Side-chain substitutions in a minibinder for the copper chaperone PCu(A)C

The target was the copper chaperone PCu(A)C from a Verrucomicrobiota bacterium, possibly a single domain of the protein.

Target sequence: MALIVKTLAAGNANQSGDNTLYTVPPSKSAVVYNMRLVNAAATATTANLKVKPSNTGLPTARIYKKDHVLAVGAMLLVEDPLTLGQGDKVQLNLSGGLSANFTVNGVERDE

The site comprised two stretches of the target. One ran from strand residue Val51 through a long loop ending in Arg62, Ile63, Tyr64, Lys65 and Lys66. The other ran from Asp80 to Asp88, mixing loop and strand. A 77-residue minibinder faced them with its second and third helices.

Starting binder sequence: HSVVERLRIALRRILRSDPRRGSQLRLNLRQLQEGSAGDRKEAIKDYREIKAKFGKKDSADFQAFYAAFDELIEEVQ

Folding the sequences together gives this model.
Amino acid sequence: MALIVKTLAAGNANQSGDNTLYTVPPSKSAVVYNMRLVNAAATATTANLKVKPSNTGLPTARIYKKDHVLAVGAMLLVEDPLTLGQGDKVQLNLSGGLSANFTVNGVERDE
Amino acid sequence: HSVVERLRIALRRILRSDPRRGSQLRLNLRQLQEGSAGDRKEAIKDYREIKAKFGKKDSADFQAFYAAFDELIEEVQ
Repeated sequence: MALIVKTLAAGNANQSGDNTLYTVPPSKSAVVYNMRLVNAAATATTANLKVKPSNTGLPTARIYKKDHVLAVGAMLLVEDPLTLGQGDKVQLNLSGGLSANFTVNGVERDE
Repeated sequence: HSVVERLRIALRRILRSDPRRGSQLRLNLRQLQEGSAGDRKEAIKDYREIKAKFGKKDSADFQAFYAAFDELIEEVQ
């Protein structure tokens, strides 16, 4: 079966603290092949990407570096694949500039 | 087998049986090997939370991964 990578979620994260970028739908799993962030705010932002697992007992896990600073207009591309189960969340914590454009790219499969 | 090779073998098996946790451990391993001193410290912390929460009940593949990961921590410190 051919799997086609697609945009699973796209938008603008604009809240101080945790922004949920993507939640795996019920009865599905997902593989996130990459994520892209662009700081669209007028000031630098401190970013923390994480996976918040649902109903597994797994702890919240860091996807990238702790307290990564994105300058105005800077892009972050994260290409480590992540396997997610139903209800798992990808979250972006922002402190500082509060506007990050994002895409989450991968595949979803029925469980 | 070297520590790194043992990690690679165990991780491949973990990714087949428990891909959610396997993908997180892969991220931790990458940071331990390739990260700055601060990134390695955070990766070790995250790894230890997973091990503490699940380690006693985990399969032989996980136990092999944990043993080798702990050895690698000692080598890089």

All structures and binding effects here were estimated by computation, and only experiments could confirm them. Each mutant was made from, and compared with, the best design so far, called the template. Substitutions always refer to the binder.

The first mutant carried p.Lys53Glu in helix 3, where the lysine only grazed target Gly57. It was predicted to impair binding. No reliable pose emerged, and so faint a contact did not explain why, although the charge reversal may have mattered. The starting design remained the template.

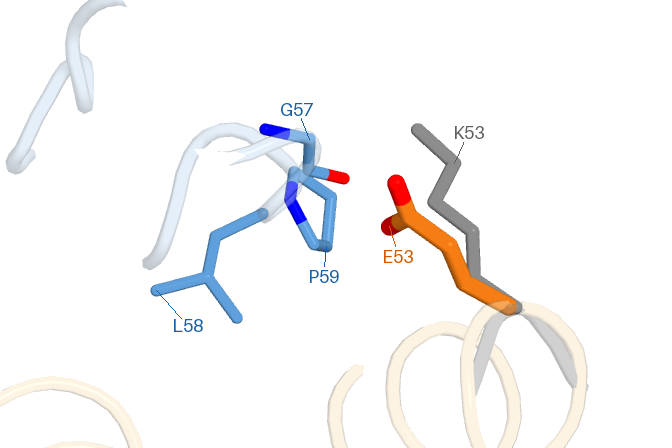
p.Lys53Glu laid onto the template's pose near target Gly57, Leu58 and Pro59, with the old side chain gray, the new one orange and target residues blue. Here and below, any dashes link polar atoms that lie close in one sampled model; the text goes by what most predictions agree on, which may be fewer bonds.

Next came p.Ser23Ala in helix 2, with p.Ile50Leu and p.Phe54Val in helix 3. Ser23 had touched target Leu82 and hydrogen-bonded to the Thr83 backbone, while Ile50 lay against target Pro59 and Phe54 against Gly57 and Leu58. Predicted binding was essentially unchanged, and the template stayed. The binder sat differently, however, with Ala23 on target Val5 and neither Leu50 nor Val54 in steady contact, so the tie said little about what the original site tolerated.

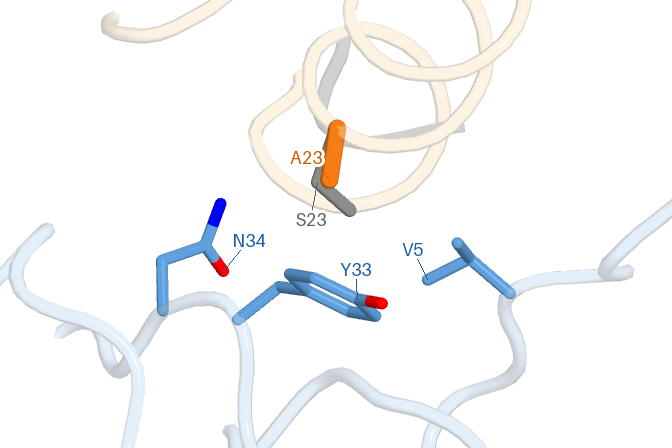
p.Ser23Ala, with the old binder laid onto the new pose near target Val5, Tyr33 and Asn34.

Another mutant combined p.Gln24Tyr and p.Gln31Phe in helix 2 with p.Asp39Glu in helix 3. Gln24 had rested on target Ala61 and Asp39 on target Lys65, while Gln31 had no steady partner. Together they were predicted to improve binding greatly, and all three entered the template.

Tyr24 lay against target Val51, Pro53 and Leu58 and hydrogen-bonded to Asp88. Phe31 covered target Arg62, Ile63 and Tyr64, and Glu39 touched target Lys66 and hydrogen-bonded to its backbone. Binder Asp46 also reached target Pro59, although Leu27 left target Asp80 and Glu42 lost its salt bridge to target Lys66. The two rings plausibly buried more nonpolar surface, but no one substitution could be credited.

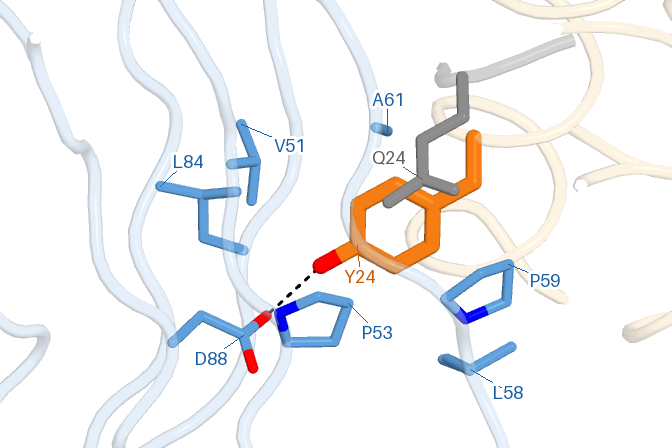
p.Gln24Tyr among target Val51, Pro53, Leu58, Ala61 and Asp88.

In helix 2, p.Asn28Phe replaced a residue with no steady target contact. This was predicted to improve binding, and the mutant became the template. Phe28 settled on target Ala61, probably covering a small nonpolar patch. Nearby, Tyr24 gained target Pro59 but gave up its bond to Asp88, while binder Glu49 and Phe54 lost their packing against target Pro59 and Leu58, respectively.

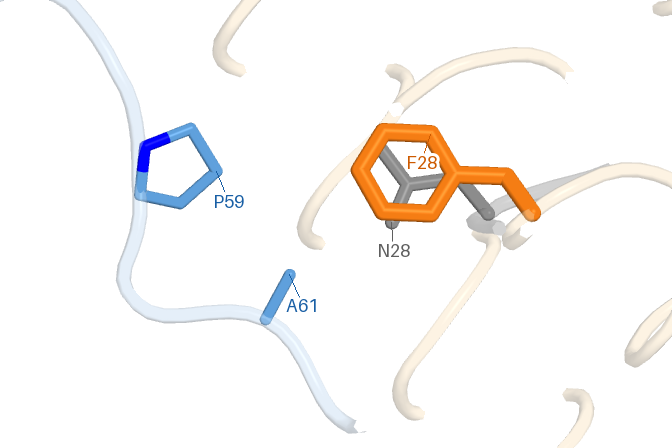
p.Asn28Phe beside target Pro59 and Ala61.

The following mutant joined p.Arg26Leu in helix 2 to p.Glu39Lys and p.Glu49Asp in helix 3. Arg26 had hydrogen-bonded to the backbone of target Pro81, Glu39 had held target Lys66, and Glu49 had brushed target Pro59. The set was predicted to impair binding severely and was dropped. It gave no dependable pose. Leucine cannot make arginine's hydrogen bond, and Lys39 might have repelled target Lys66, but these effects could not be separated.

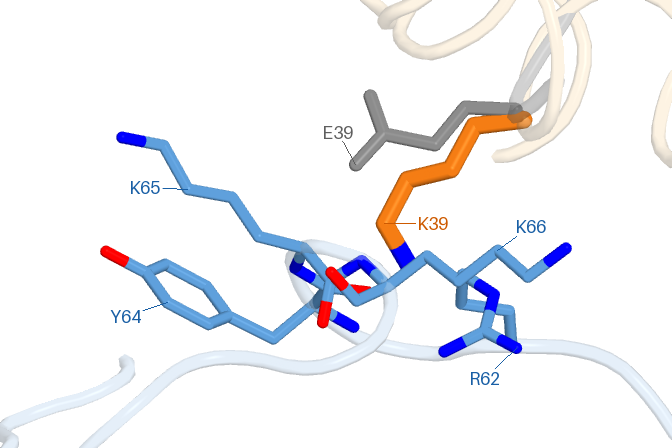
p.Glu39Lys laid onto the template's pose near target Arg62, Tyr64, Lys65 and Lys66.

Then p.Arg30Tyr and p.Phe31Ile in helix 2 were combined with p.Glu49Asn. Arg30 had formed a salt bridge with target Asp80, Phe31 had covered target Arg62 through Tyr64, and Glu49 had just reached target Pro59. A large impairment of binding was predicted, so the template was kept. The binder could not be placed with confidence. Losing the charge pair, the ring or both may have been responsible.

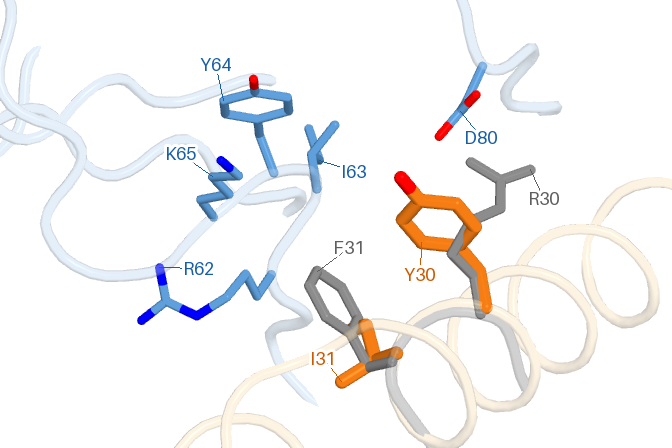
p.Phe31Ile and p.Arg30Tyr laid onto the template's pose near target Arg62, Ile63, Tyr64 and Asp80.

The single substitution p.Phe31Tyr added a hydroxyl to the ring lying on target Arg62, Ile63 and Tyr64. It was predicted to impair binding greatly, and Phe31 stayed. Tyr31 still touched target Arg62 and Tyr64 and hydrogen-bonded to the backbones of Ile63 and Tyr64, but no longer packed against Ile63. Binder Tyr24 also lost target Pro59, and Leu27 lost target Leu82. Accommodating the hydroxyl may have shifted helix 2, costing more in packing than the new bonds repaid.

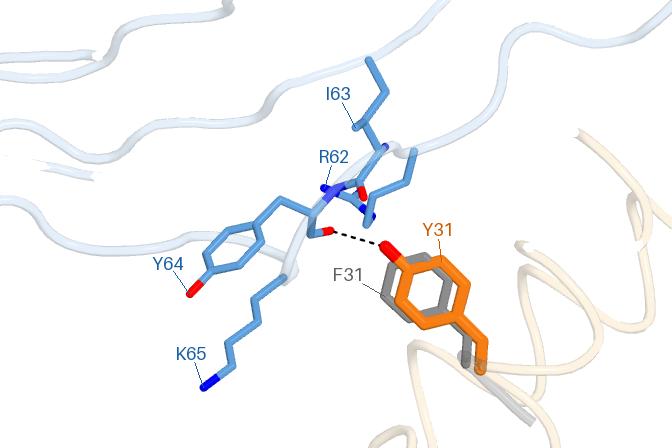
p.Phe31Tyr beside target Arg62, Ile63, Tyr64 and Lys65.

In helix 3, p.Glu42Ser changed the residue that formed a salt bridge with target Arg62. The mutant was predicted to impair binding sharply and was set aside. Ser42, short and uncharged, made no steady contact. A new hydrogen bond from binder Lys53 to the backbone of target Thr56 apparently could not replace the charge pair.

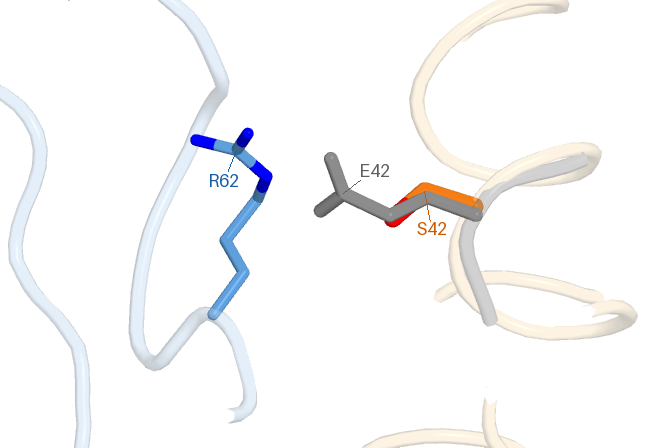
p.Glu42Ser opposite target Arg62.

With p.Arg26Ile, a branched nonpolar residue replaced the helix 2 arginine bonded to the backbone of target Pro81. This was predicted to impair binding, and Arg26 was retained. Ile26 found no steady partner, and binder Tyr24, Phe28 and Phe31 lost target Val51, Ala61 and Ile63, respectively. The arginine's bond may therefore have helped seat the whole helix.

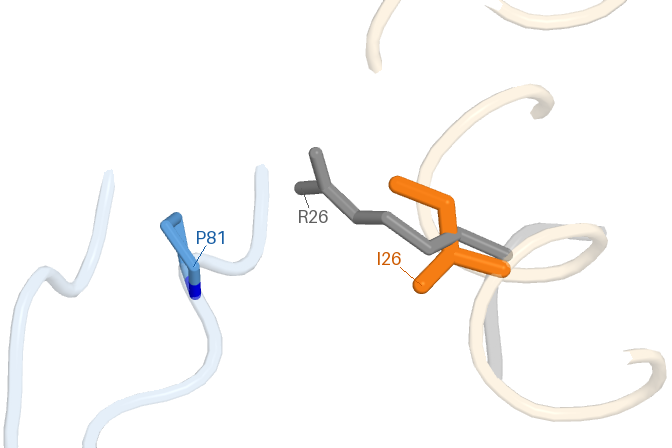
p.Arg26Ile near target Pro81.

The substitution p.Glu42Trp put a large ring in place of the partner of target Arg62. Predicted binding was badly impaired, leaving the template as it was. No credible pose was found. With both a small and a bulky neutral residue faring poorly, the likeliest common cause was the missing negative charge.

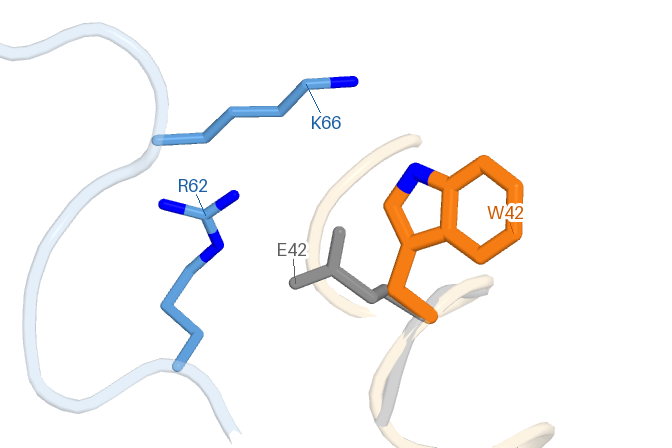
p.Glu42Trp laid onto the template's pose near target Arg62 and Lys66.

Position 26, whose arginine bonded to target Pro81, next received p.Arg26Phe. The ring was predicted to impair binding and was not adopted. Phe26 leaned on target Asp80, while binder Tyr24 lost target Pro59. Like isoleucine, phenylalanine has no side-chain donor for a backbone carbonyl, which probably accounted for both results.

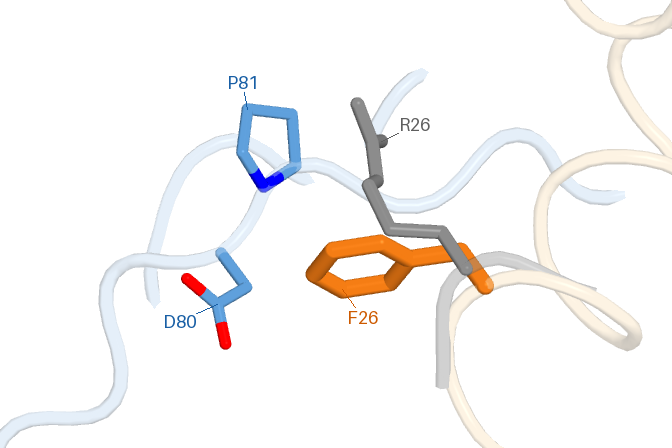
p.Arg26Phe beside target Asp80 and Pro81.

A further mutant brought together p.Arg30Tyr, p.Glu49Ser and p.Phe54Gln. Arg30 had paired with target Asp80, and in helix 3, Glu49 had skimmed target Pro59 and Phe54 had rested on target Gly57. The combination was predicted to impair binding heavily and was discarded. Its pose was uncertain. Both Tyr30 mutants had lost the charge facing target Asp80, but each carried other substitutions, so the blame remained unassigned.

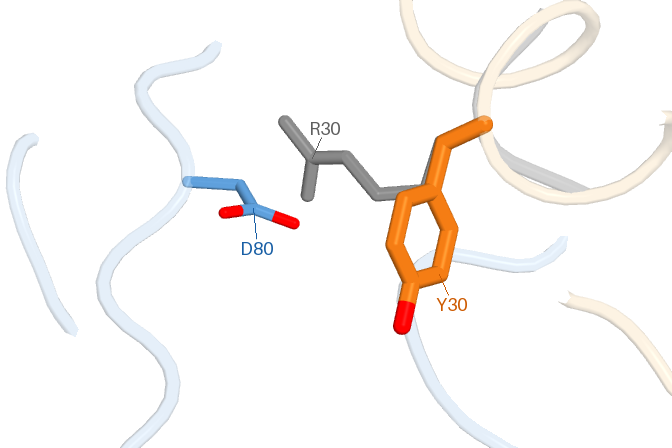
p.Arg30Tyr laid onto the template's pose near target Asp80.

On its own, p.Arg30Lys exchanged the partner of target Asp80 for another long, basic residue. It was predicted to leave binding about the same, and the template kept Arg30. Lys30 preserved the salt bridge, suggesting that a positive charge within reach mattered more than arginine's particular shape.

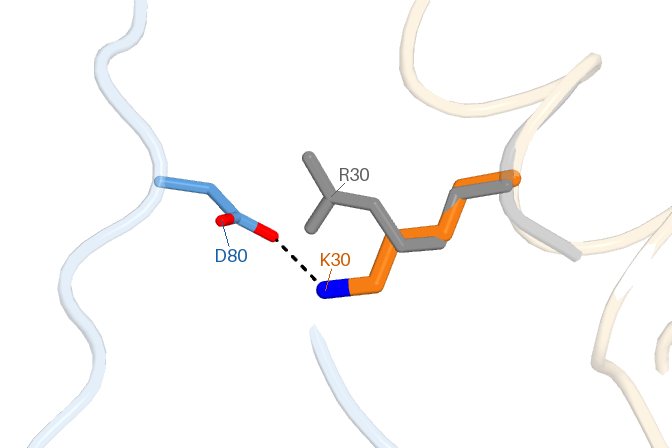
p.Arg30Lys opposite target Asp80.

Back at the helix 2 ring that covered target Ala61, p.Phe28Ile introduced a branched aliphatic side chain. Binding was predicted to be impaired, so Phe28 remained. Ile28 made no steady contact. Binder Ser23 gained packing on target Thr83, while Arg21 lost target Leu58. Nonpolar character alone seemed insufficient here, perhaps because isoleucine lacked the ring's reach.

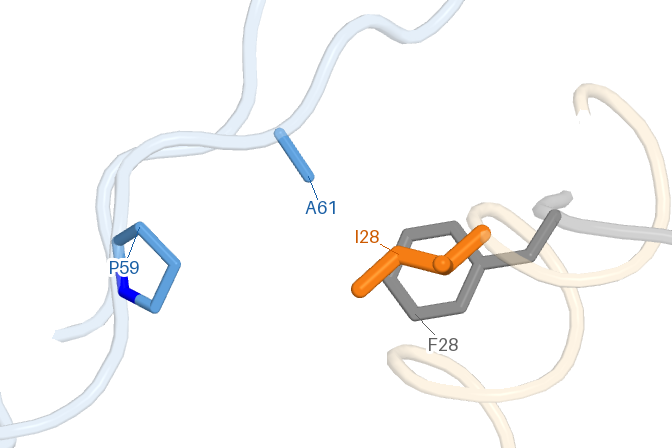
p.Phe28Ile near target Pro59 and Ala61.

In p.Phe31Met, a flexible chain replaced the ring on target Arg62, Ile63 and Tyr64. This substitution was predicted to impair binding and was not carried forward. Met31 kept target Arg62 and Tyr64 but missed Ile63. Tyrosine had lost that same packing, suggesting that a plain phenyl ring fitted this patch especially well.

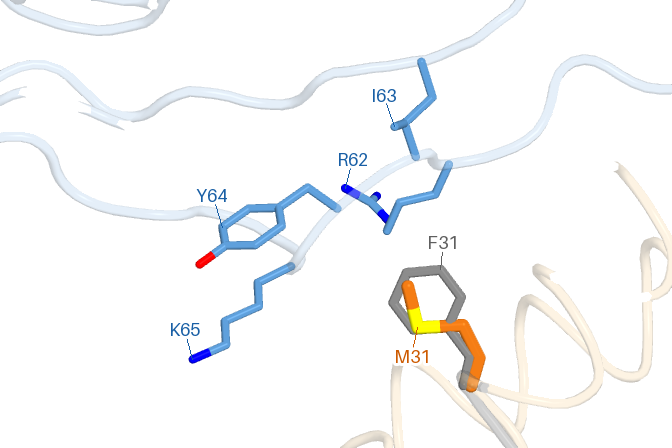
p.Phe31Met beside target Arg62, Ile63, Tyr64 and Lys65.

The next mutant held p.Arg20Gly and p.Ser23Glu in helix 2, plus p.Glu39Leu. Arg20 had touched target Gly85 and formed a salt bridge with Asp88, Ser23 had engaged target Leu82 and the Thr83 backbone, and Glu39 had bonded to target Lys66. The three were predicted to impair binding profoundly, and none was kept. No trustworthy pose remained. Several polar links were at stake at once, and glycine can also weaken a helix, so the cause could not be narrowed down.

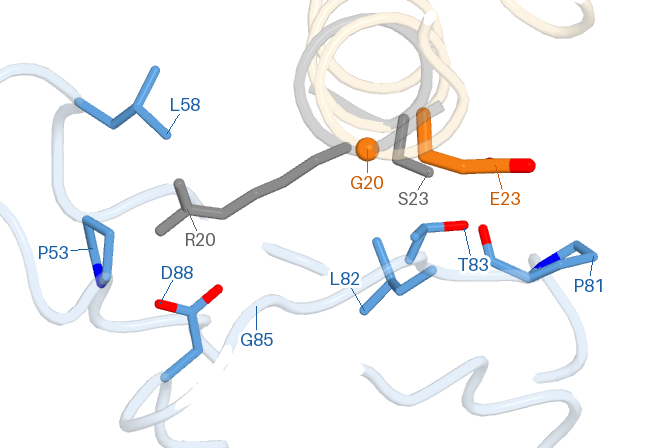
p.Arg20Gly and p.Ser23Glu laid onto the template's pose near target Leu82, Thr83, Gly85 and Asp88.

With p.Phe28His, the ring on target Ala61 became smaller and more polar. The change was predicted to improve binding, and this mutant became the template. His28 itself hardly reached target Ala61. Instead, binder Arg20 gained a hydrogen bond to target Ser54 and packing on Leu84. Tyr24 traded its packing on target Val51 and Pro59 for a bond to the Pro59 backbone, and Arg21 left target Leu58. The benefit was probably indirect, with a compact ring letting neighbours settle in a way that asparagine and isoleucine had not, though the contacts did not show why.

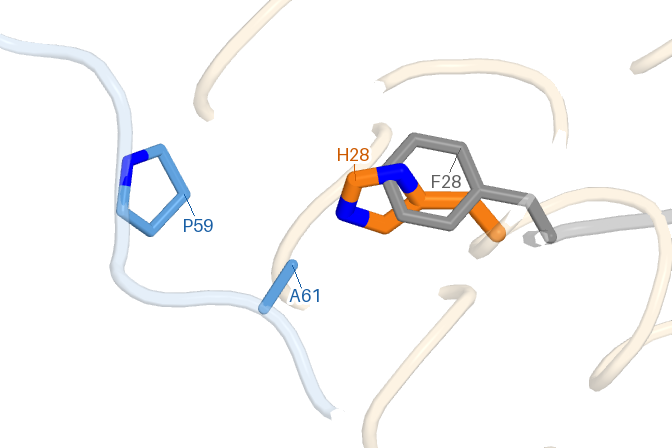
p.Phe28His near target Pro59 and Ala61.

Then came p.Pro19Thr and p.Arg26Val in helix 2, with p.Glu39Tyr in helix 3. Pro19 had rested on target Thr83, while Arg26 and Glu39 had bonded to the backbones of target Pro81 and Lys66. This mutant was predicted to impair binding greatly and did not replace the template. Its placement was unreliable. Removing the donor at position 26 had been costly before, but the other two substitutions could also have contributed.

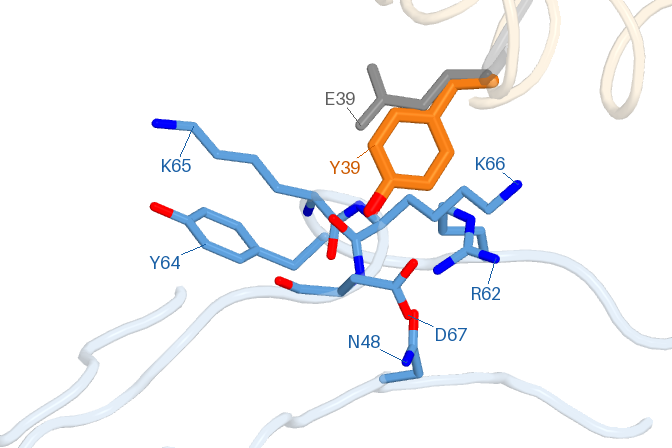
p.Glu39Tyr laid onto the template's pose near target Arg62, Tyr64, Lys65 and Lys66.

The substitution p.Phe54Lys changed the helix 3 ring that lay against target Gly57 and Leu58. A severe impairment of binding was predicted, and Phe54 stayed. No convincing pose was obtained. A charged, flexible chain was probably a poor cover for this nonpolar part of the loop, consistent with glutamine's poor showing and valine's loss of contact, though both came in mixed mutants.

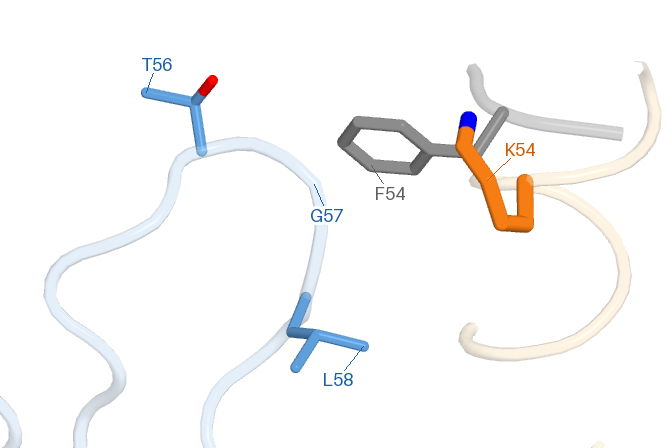
p.Phe54Lys laid onto the template's pose near target Thr56, Gly57 and Leu58.

The best design overall was the His28 template, carrying p.Gln24Tyr, p.Asn28His, p.Gln31Phe and p.Asp39Glu. It was predicted to bind far better than the starting design, with a confidently modelled interface.

Final binder sequence: HSVVERLRIALRRILRSDPRRGSYLRLHLRFLQEGSAGERKEAIKDYREIKAKFGKKDSADFQAFYAAFDELIEEVQ

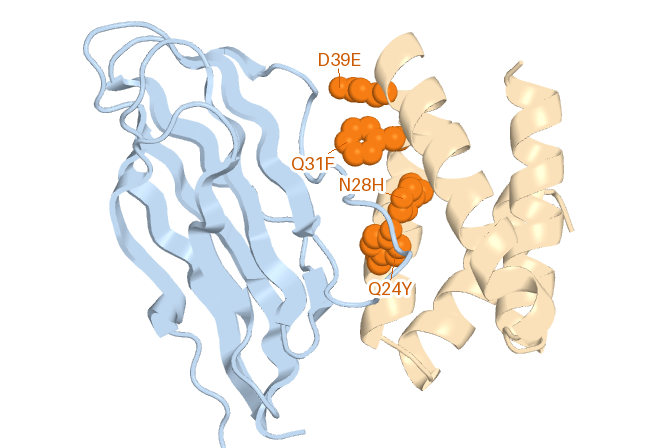
The final complex, with the target pale blue, the binder pale orange and side chains that differ from the start shown as orange spheres.

The predictions favored aromatic cover for the target's long loop. Binder Phe31 spanned target Arg62 to Tyr64 and did better than methionine or tyrosine. Tyr24 lay against target Pro53, Leu58 and Ala61, though it was never tested alone, and Phe54 covered target Gly57 and Leu58, with Ile50 on Leu58 and Pro59. At binder position 28, histidine was preferred to phenylalanine, and phenylalanine to asparagine or isoleucine.

Around this packing, the predictions favored matched polar partners: an acid at binder position 42 for target Arg62, arginine at 26 for the target Pro81 backbone, and arginine or lysine at 30 for target Asp80. Binder Arg20 paired with target Asp88, Ser23 bonded to the target Thr83 backbone and Glu39 to that of target Lys66, but their individual worth was not isolated. The changes to avoid, on these predictions, were a neutral residue at binder position 42, a nonpolar one at 26, a hydroxyl on the ring at 31, glutamate at 53 and lysine at 54.